A nanobody against a cyanobacterial peptidase M15A domain protein

A single tryptophan lies beside a glutamate-rich helix at the site studied here, on the Peptidase M15A C-terminal domain-containing protein of Cyanophyceae. The binder is a 113-residue nanobody. Every structure is predicted, and every effect reflects a computed assessment of the interface rather than a measurement.

Target sequence: MRINLNSAIIPDGNFYWHEATRNGERMPESLDVERNIIKIAQALEEVREFLGNKPMRIHSWYRPPRINRAVGGASHSRHILGDAVDFSIPGENPLAIYDKLDEWWGNRGGLGKSSTFTHIDLRGTRSRWTY

Starting nanobody: DVQLQASGGGSVQAGGSLRLSCVASQNIDDLNLIGWYRQVPGSQRERVALIARGAILYAGSVEGRFTISRDNAKNSIYLQMNNLKPEDSAVYYCRALGYRIYWGQGTQVTVSS

Co-folded model of the target and the binder:
């Protein structure tokens, strides 16, 4: 798929390709990564609505293996696969966001909490942790 | 592509009831964020009721009075509105998430004092 950075990942959606790729610095290196970015983008539309349709700030999304190592990411980080996002909502406590999502996200994937962001992913099994 | 057709609006006196229906042109089993929104002229659409996977969410102003439901066999989404108040008067829209965000055409609800 040809990626337009200024296009919403989900048509008429709220998340853009420039957010997933850090303004094109981190373009998907495979079709599988591209598909994973689309999958989590669709899930983020659900998350946004579940949390009240407030703007979400994307702190980290796709991290190619080299970038992931450079920032100290885990060697098996879902960010390498493109189906993980670290986000915050201005004016909201990321720990409280984690608590709101815990039951509802359920077995769809991982949630990680910190004082500055909430991590969410589509690993397909329940995983919960503190940074 | 999914088309959503809302119906069941009308005029009712305060304290009355109405049931809105929304029929999808395709199987709703694969749709997410199925919900009802409403809009008065000059305002933004506001969420009234939402089915988000296993969760059902209501606006505080309608909780206890409105009930959202779905019937997958009929590709239909419903909003039962009881104890209606004049402030519930609005155009009501159904909405779902599939490959994209889909909106139905509105149905007018008018509640008189």
């Amino acid at each position: 798929m040809r990626i337009n950075l200024n296009s919403a990942i989900i048509p008429d959606g709220n998340f853009y390709w420039h957010e997933a790729t850090r303004n094109g610095e981190r373009m998907p290196e495979s079709l599988d990564v591209e598909r994973n970015i689309i999958k989590i983008a669709q899930a983020l539309e659900e998350v946004r609505e579940f949390l009240g349709n407030k703007p979400m700030r994307i702190h980290s999304w796709y991290r190619p293996p080299r970038i992931n190592r450079a920032v100290g990411g885990a060697s098996h980080s879902r960010h390498i696969l493109g189906d993980a996002v670290d986000f915050s909502i201005p004016g909201e406590n990321p720990l409280a966001i984690y608590d709101k999502l815990d039951e509802w996200w359920g077995n769809r994937g991982g949630l990680g909490k910190s004082s500055t962001f909430t991590h969410i992913d589509l690993r397909g099994t329940r995983s919960r942790w503190t940074y | 592509d999914v088309q959503l057709q809302a119906s069941g609006g009308g005029s009712v006196q305060a304290g009355g009831s109405l049931r809105l229906s929304c029929v999808a042109s395709q199987n709703i089993d694969d749709l997410n964020l199925i919900g009802w929104y409403r809009q008065v002229p000059g305002s933004q659409r506001e969420r009234v009721a939402l089915i988000a996977r296993g969760a059902i969410l209501y606006a505080g102003s309608v909780e206890g009075r409105f009930t959202i439901s779905r019937d997958n066999a009929k590709n239909s989404i419903y909003l039962q509105m009881n104890n209606l108040k004049p402030e519930d008067s609005a155009v009501y829209y159904c909405r779902a998430l599939g490959y994209r965000i889909y909106w139905g055409q509105g149905t007018q609800v008018t509640v008189s004092s």

Numbering is sequential along each chain. Initially, binder Y37, R47 and R95 make polar contacts with target E49, while CDR2 meets target F50 and the tryptophan, W104. Each variant carries mutations of the best nanobody so far, called the parent.

(1) Our model estimates that L50Y greatly diminishes binding. In the parent, this CDR2 leucine rests against target E49; with tyrosine, the nanobody cannot be placed reliably. The ring may be too bulky for the space.

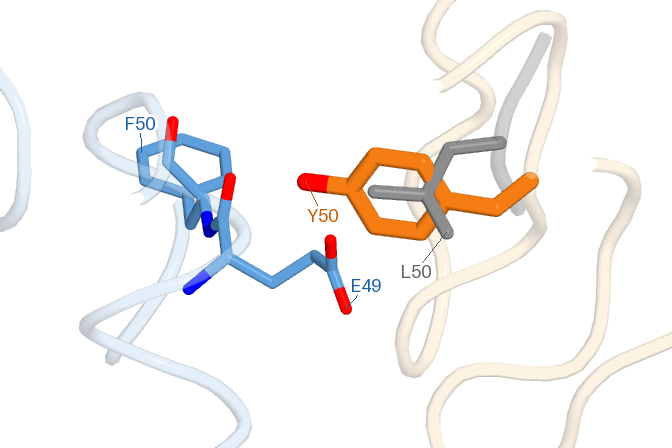
L50Y beside target E49 and F50, with the old side chain gray, the new one orange and target residues blue. Here and below, any dashes link polar atoms that lie close in one sampled model; the discussion ignores those that don't recur across predictions.

(2) Predicted affinity after L50K is sharply reduced. Lysine could in principle pair with target E49, yet no dependable binding mode emerges. Opposite charge apparently does not substitute for the fit of leucine.

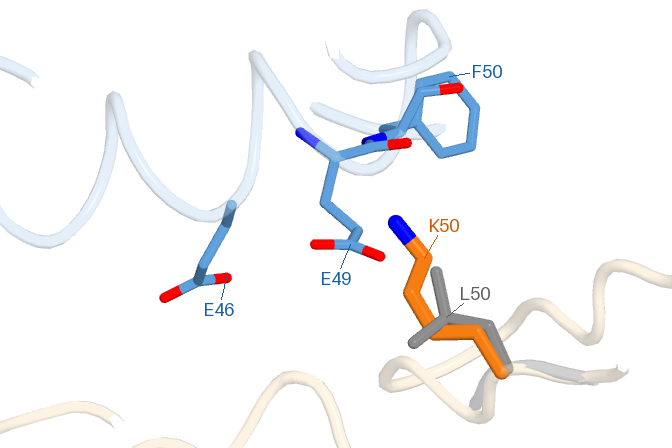
L50K, laid onto the parent's pose, with target E46, E49 and F50.

(3) R95A, compared with the parent, is predicted to reduce affinity severely. Alanine cannot form the salt bridge between this CDR3 arginine and target E49, and the docking becomes uncertain, suggesting that the pair anchors the interface.

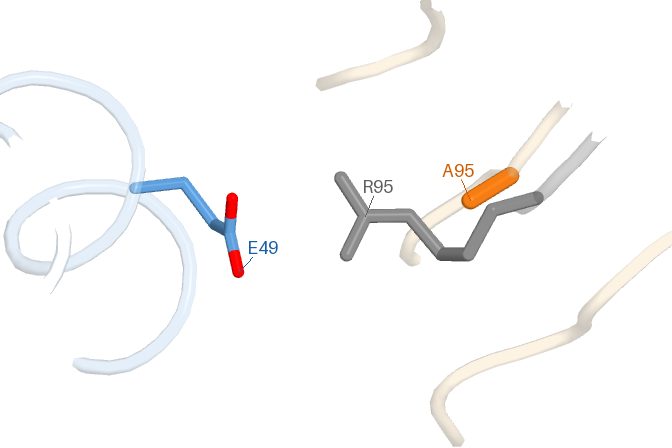
R95A beside target E49.

(4) Against the parent, A52I is modelled as stronger. This CDR2 position keeps its packing and backbone hydrogen bond with target W104, and now also reaches E49 and F50. The larger hydrophobic side chain plausibly fills space beside the two aromatic rings. Elsewhere, binder L97 gains contact with target E45, and binder N32 draws away from target E46. A52I is carried forward.

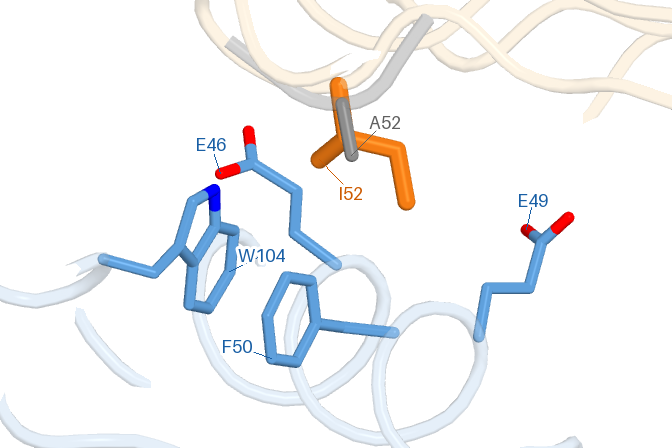
A52I among target E46, E49, F50 and W104.

(5) Predicted binding by N32R+R53S+A55K resembles that of the parent. The salt bridge to target E46 passes from binder R53 in CDR2 to R32 in CDR1. The new S53 hydrogen-bonds to target E46 and R108, and K55 lies against target F50 and W104. Gains may offset losses, which include the hydrogen bond from binder Y37 to target N53. The parent is retained.

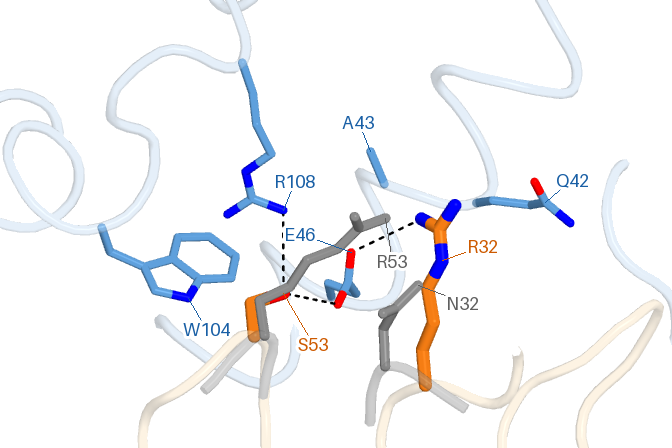
R53S and N32R with target Q42, A43, E46, W104 and R108.

(6) Our model estimates that L97D weakens binding substantially. This CDR3 leucine covers target Q42 and E45, whereas the variant has no trustworthy placement. Aspartate probably sacrifices that packing while bringing negative charge to an acidic helix.

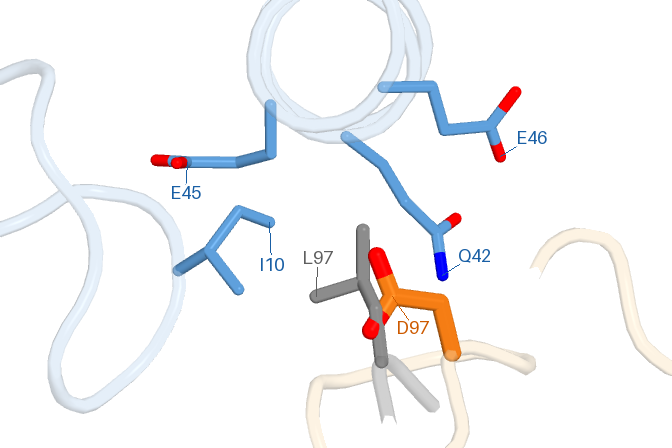
L97D near target I10, Q42, E45 and E46.

(7) Computed affinity after L50I+A55I+R95N is much reduced, and the binding geometry is unresolved. In the parent, L50 and A55 only graze the target, while R95 pairs with target E49. Losing that bridge is a likely cause, given variant 3, although the mutations are not separated.

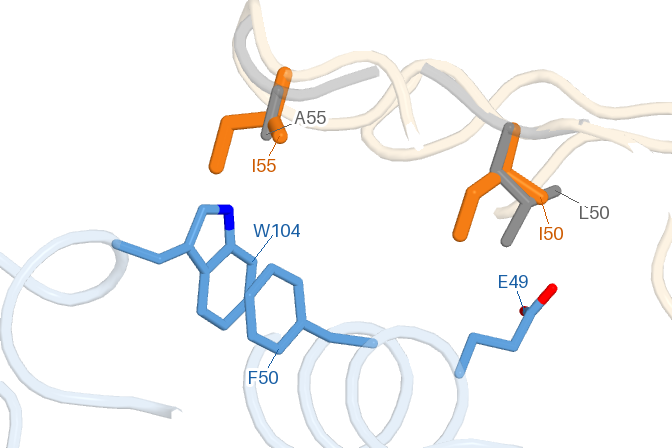
A55I and L50I, laid onto the parent's pose, with target E49, F50 and W104.

(8) I52V+Y99H+I101K is predicted to lower affinity far below the parent's, leaving no reliable complex. Valine shortens the side chain that spans target E49, F50 and W104. In CDR3, lysine replaces an isoleucine resting on target D12, and histidine replaces a scarcely engaged tyrosine. Any of these could contribute.

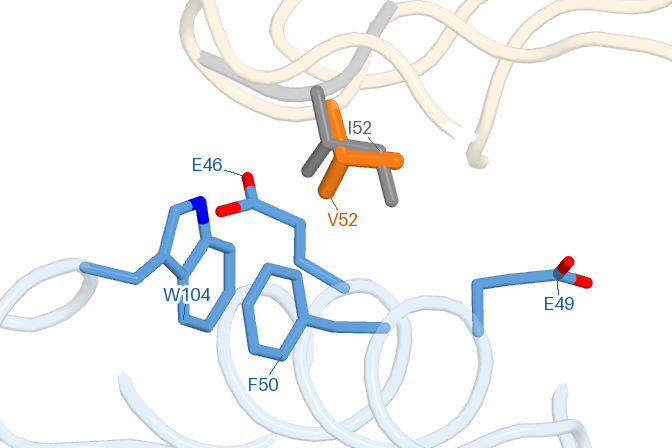
I52V among target E46, E49, F50 and W104.

(9) Against the parent, R53S alone is modelled as weaker. Serine removes a positive charge near target R108, hydrogen-bonds to E46 and R108, and touches W104, but gives up the salt bridge to E46. That bridge seems worth more than the relief from repulsion, consistent with variant 5, where binder R32 supplies a replacement.

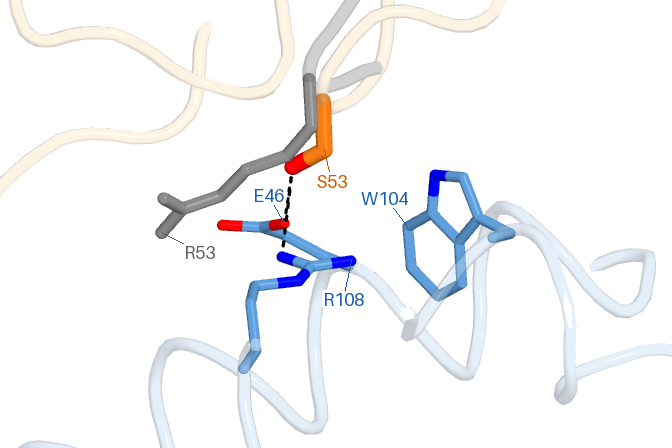
R53S with target E46, W104 and R108.

(10) Predicted binding by N32R+L33S+R53S surpasses that of the parent. Binder R32 lies along target Q42 and takes over the bridge to E46, while binder S53 hydrogen-bonds to E46 and, through its backbone, to W104. In CDR1, S33 trades leucine's packing on target E46 and E49 for a hydrogen bond to E49. A small hydroxyl may suit these carboxylates better, though L33S is not isolated. All three mutations are carried forward.

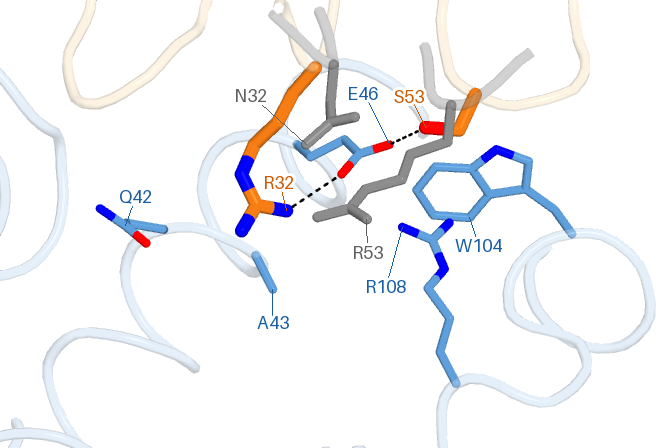
R53S and N32R beside target Q42, A43, E46, W104 and R108.

(11) Our model estimates that R32S+L50N+S53P greatly diminishes binding, and it finds no secure docking. The mutations remove the side chains that bridge and hydrogen-bond to target E46, along with the leucine against E49. Proline may also distort CDR2, but the individual costs are unknown.

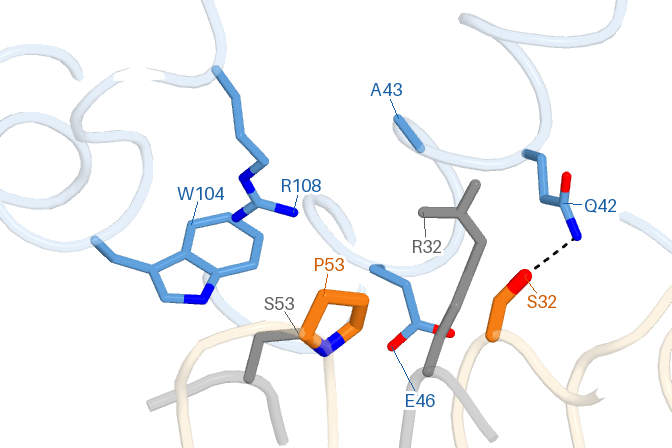
R32S and S53P with target Q42, A43, E46, W104 and R108.

(12) Expected affinity after L97Y+Y99R+I101V is essentially unchanged. Binder Y97 preserves leucine's packing on target E45 and E46 and adds a hydrogen bond to the Q42 backbone. Positions 99 and 101 hardly engage the target before or after, which may explain the tolerance. The parent stays.

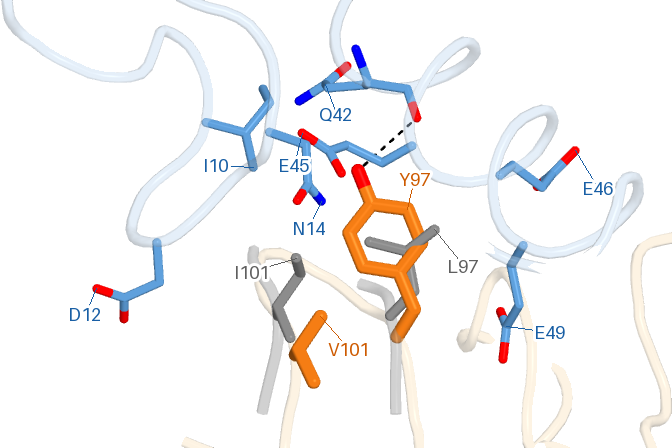
L97Y and I101V with target I10, D12, N14, Q42, E45, E46 and E49.

(13) R95L, compared with the parent, is predicted to reduce affinity drastically, with no convincing pose. Leucine offers bulk but cannot pair with target E49. Together with R95A, this suggests that the position needs arginine's charge and reach.

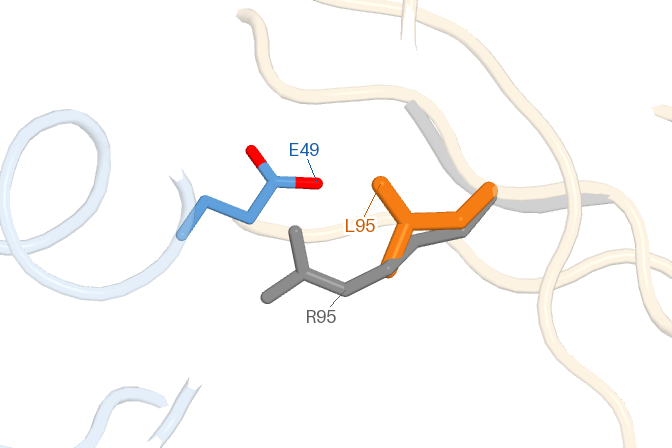
R95L, laid onto the parent's pose, beside target E49.

(14) Against the parent, D30S+A55K+Y99S is modelled as stronger. Binder K55 reaches target W104, where alanine makes no steady contact; lysine's long chain is well suited to lying on an aromatic ring. Binder S99 gains a backbone hydrogen bond to target Q42. Position 30 remains outside the interface, though removing its charge might help near an acidic site. The credit cannot be divided, and all three are carried forward.

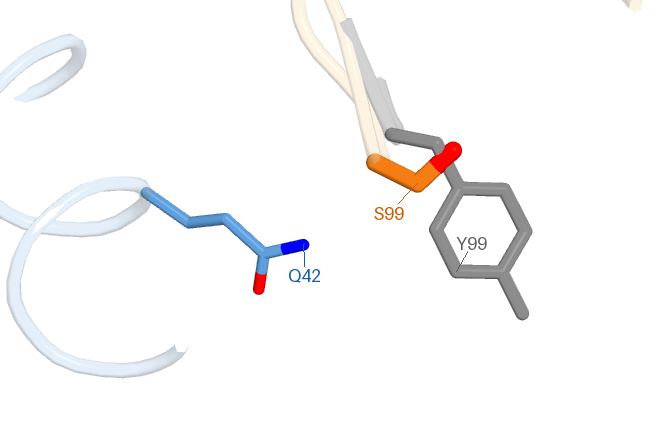
Y99S beside target Q42.

(15) Predicted binding by L57V+L97Y+S99R trails far behind that of the parent. In CDR2, V57 still touches target F50, and binder Y97 behaves much as in variant 12. However, R99 loses the backbone hydrogen bond to target Q42, and binder I52 loses contact with target E49. Since Y97 and R99 are tolerated in the earlier background, the shorter valine or the loss of serine may matter, but the contacts do not fully explain so large a drop.

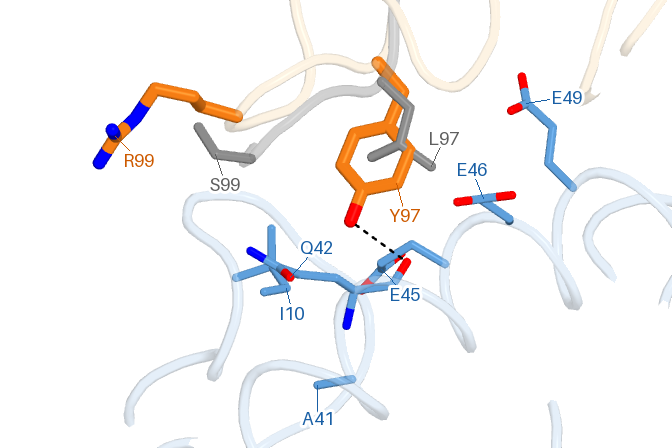
L97Y and S99R with target I10, A41, Q42, E45, E46 and E49.

(16) Our model estimates that L50Y+S99A+I101T diminishes binding severely. Binder Y50 still meets target E49 and T101 touches target D12, but A99 lacks the bond to target Q42. Binder R32, S33 and K55 also lose contacts with target Q42, E49 and W104, respectively. Tyrosine may be displacing its neighbours, in keeping with its cost alone in variant 1.

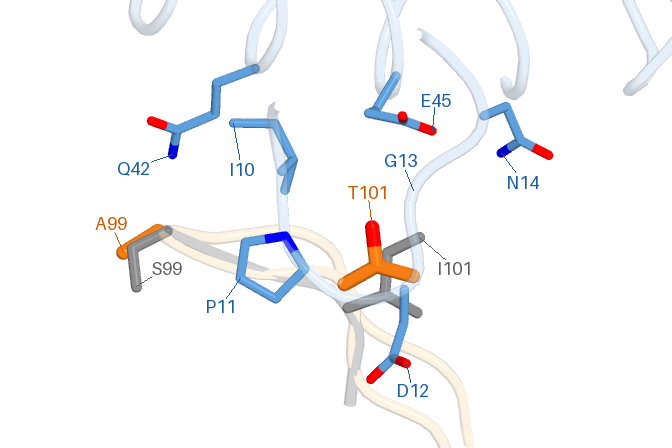
I101T and S99A with target I10, P11, D12, G13, N14, Q42 and E45.

(17) Predicted affinity after S33N is greatly reduced. Asparagine keeps the hydrogen bond to target E49 and adds packing on E46 and E49, and CDR3 gains backbone hydrogen bonds, while binder I52 loses its contact with E49. Crowding is possible, but the contacts offer no clear explanation.

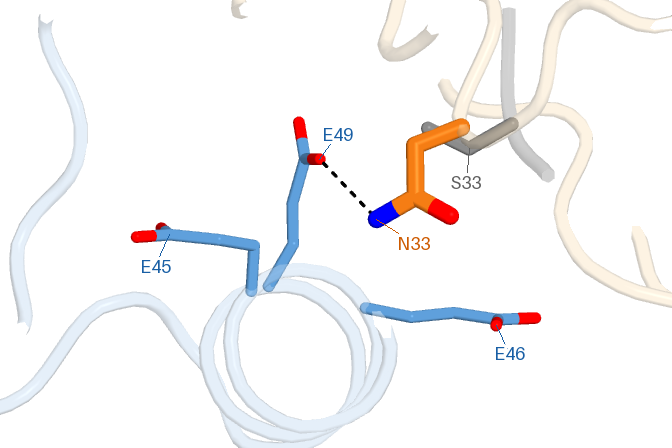
S33N beside target E45, E46 and E49.

The best design is variant 14, which carries D30S+N32R+L33S+A52I+R53S+A55K+Y99S. Its interface is confidently modelled, and its predicted binding is far stronger than that of the starting nanobody.

Final sequence: DVQLQASGGGSVQAGGSLRLSCVASQNIDSLRSIGWYRQVPGSQRERVALIISGKILYAGSVEGRFTISRDNAKNSIYLQMNNLKPEDSAVYYCRALGSRIYWGQGTQVTVSS

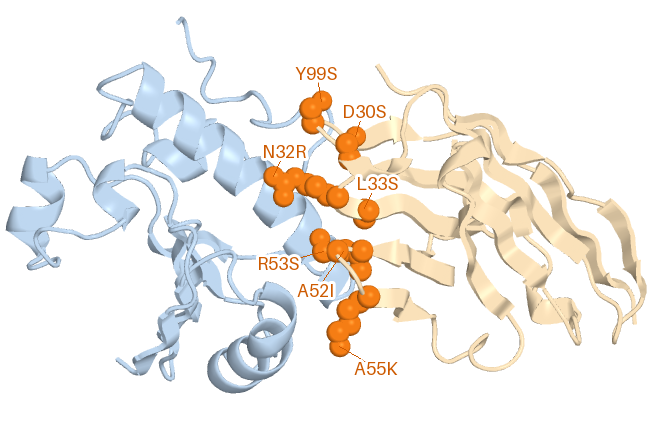
The final complex, with the target pale blue, the binder pale orange and side chains that differ from the start as orange spheres.

The predictions favor a binder that meets the acidic helix with well-placed arginines and small hydroxyls. Target E49 takes a salt bridge from binder R95 and hydrogen bonds from S33 and framework Y37, with R47 holding its backbone. Target E46 pairs with binder R32, supported by S53. The aromatic patch of target F50 and W104 favors aliphatic packing, most clearly from binder I52, with K55 and L57 alongside. Leucine is preferred at binder position 50, position 97 suits leucine or, in one background, tyrosine, and S99 offers its backbone to target Q42. The predictions disfavor removing R95, leaving target E46 without a salt bridge, and placing aspartate at binder position 97, tyrosine or lysine at 50, or asparagine at 33.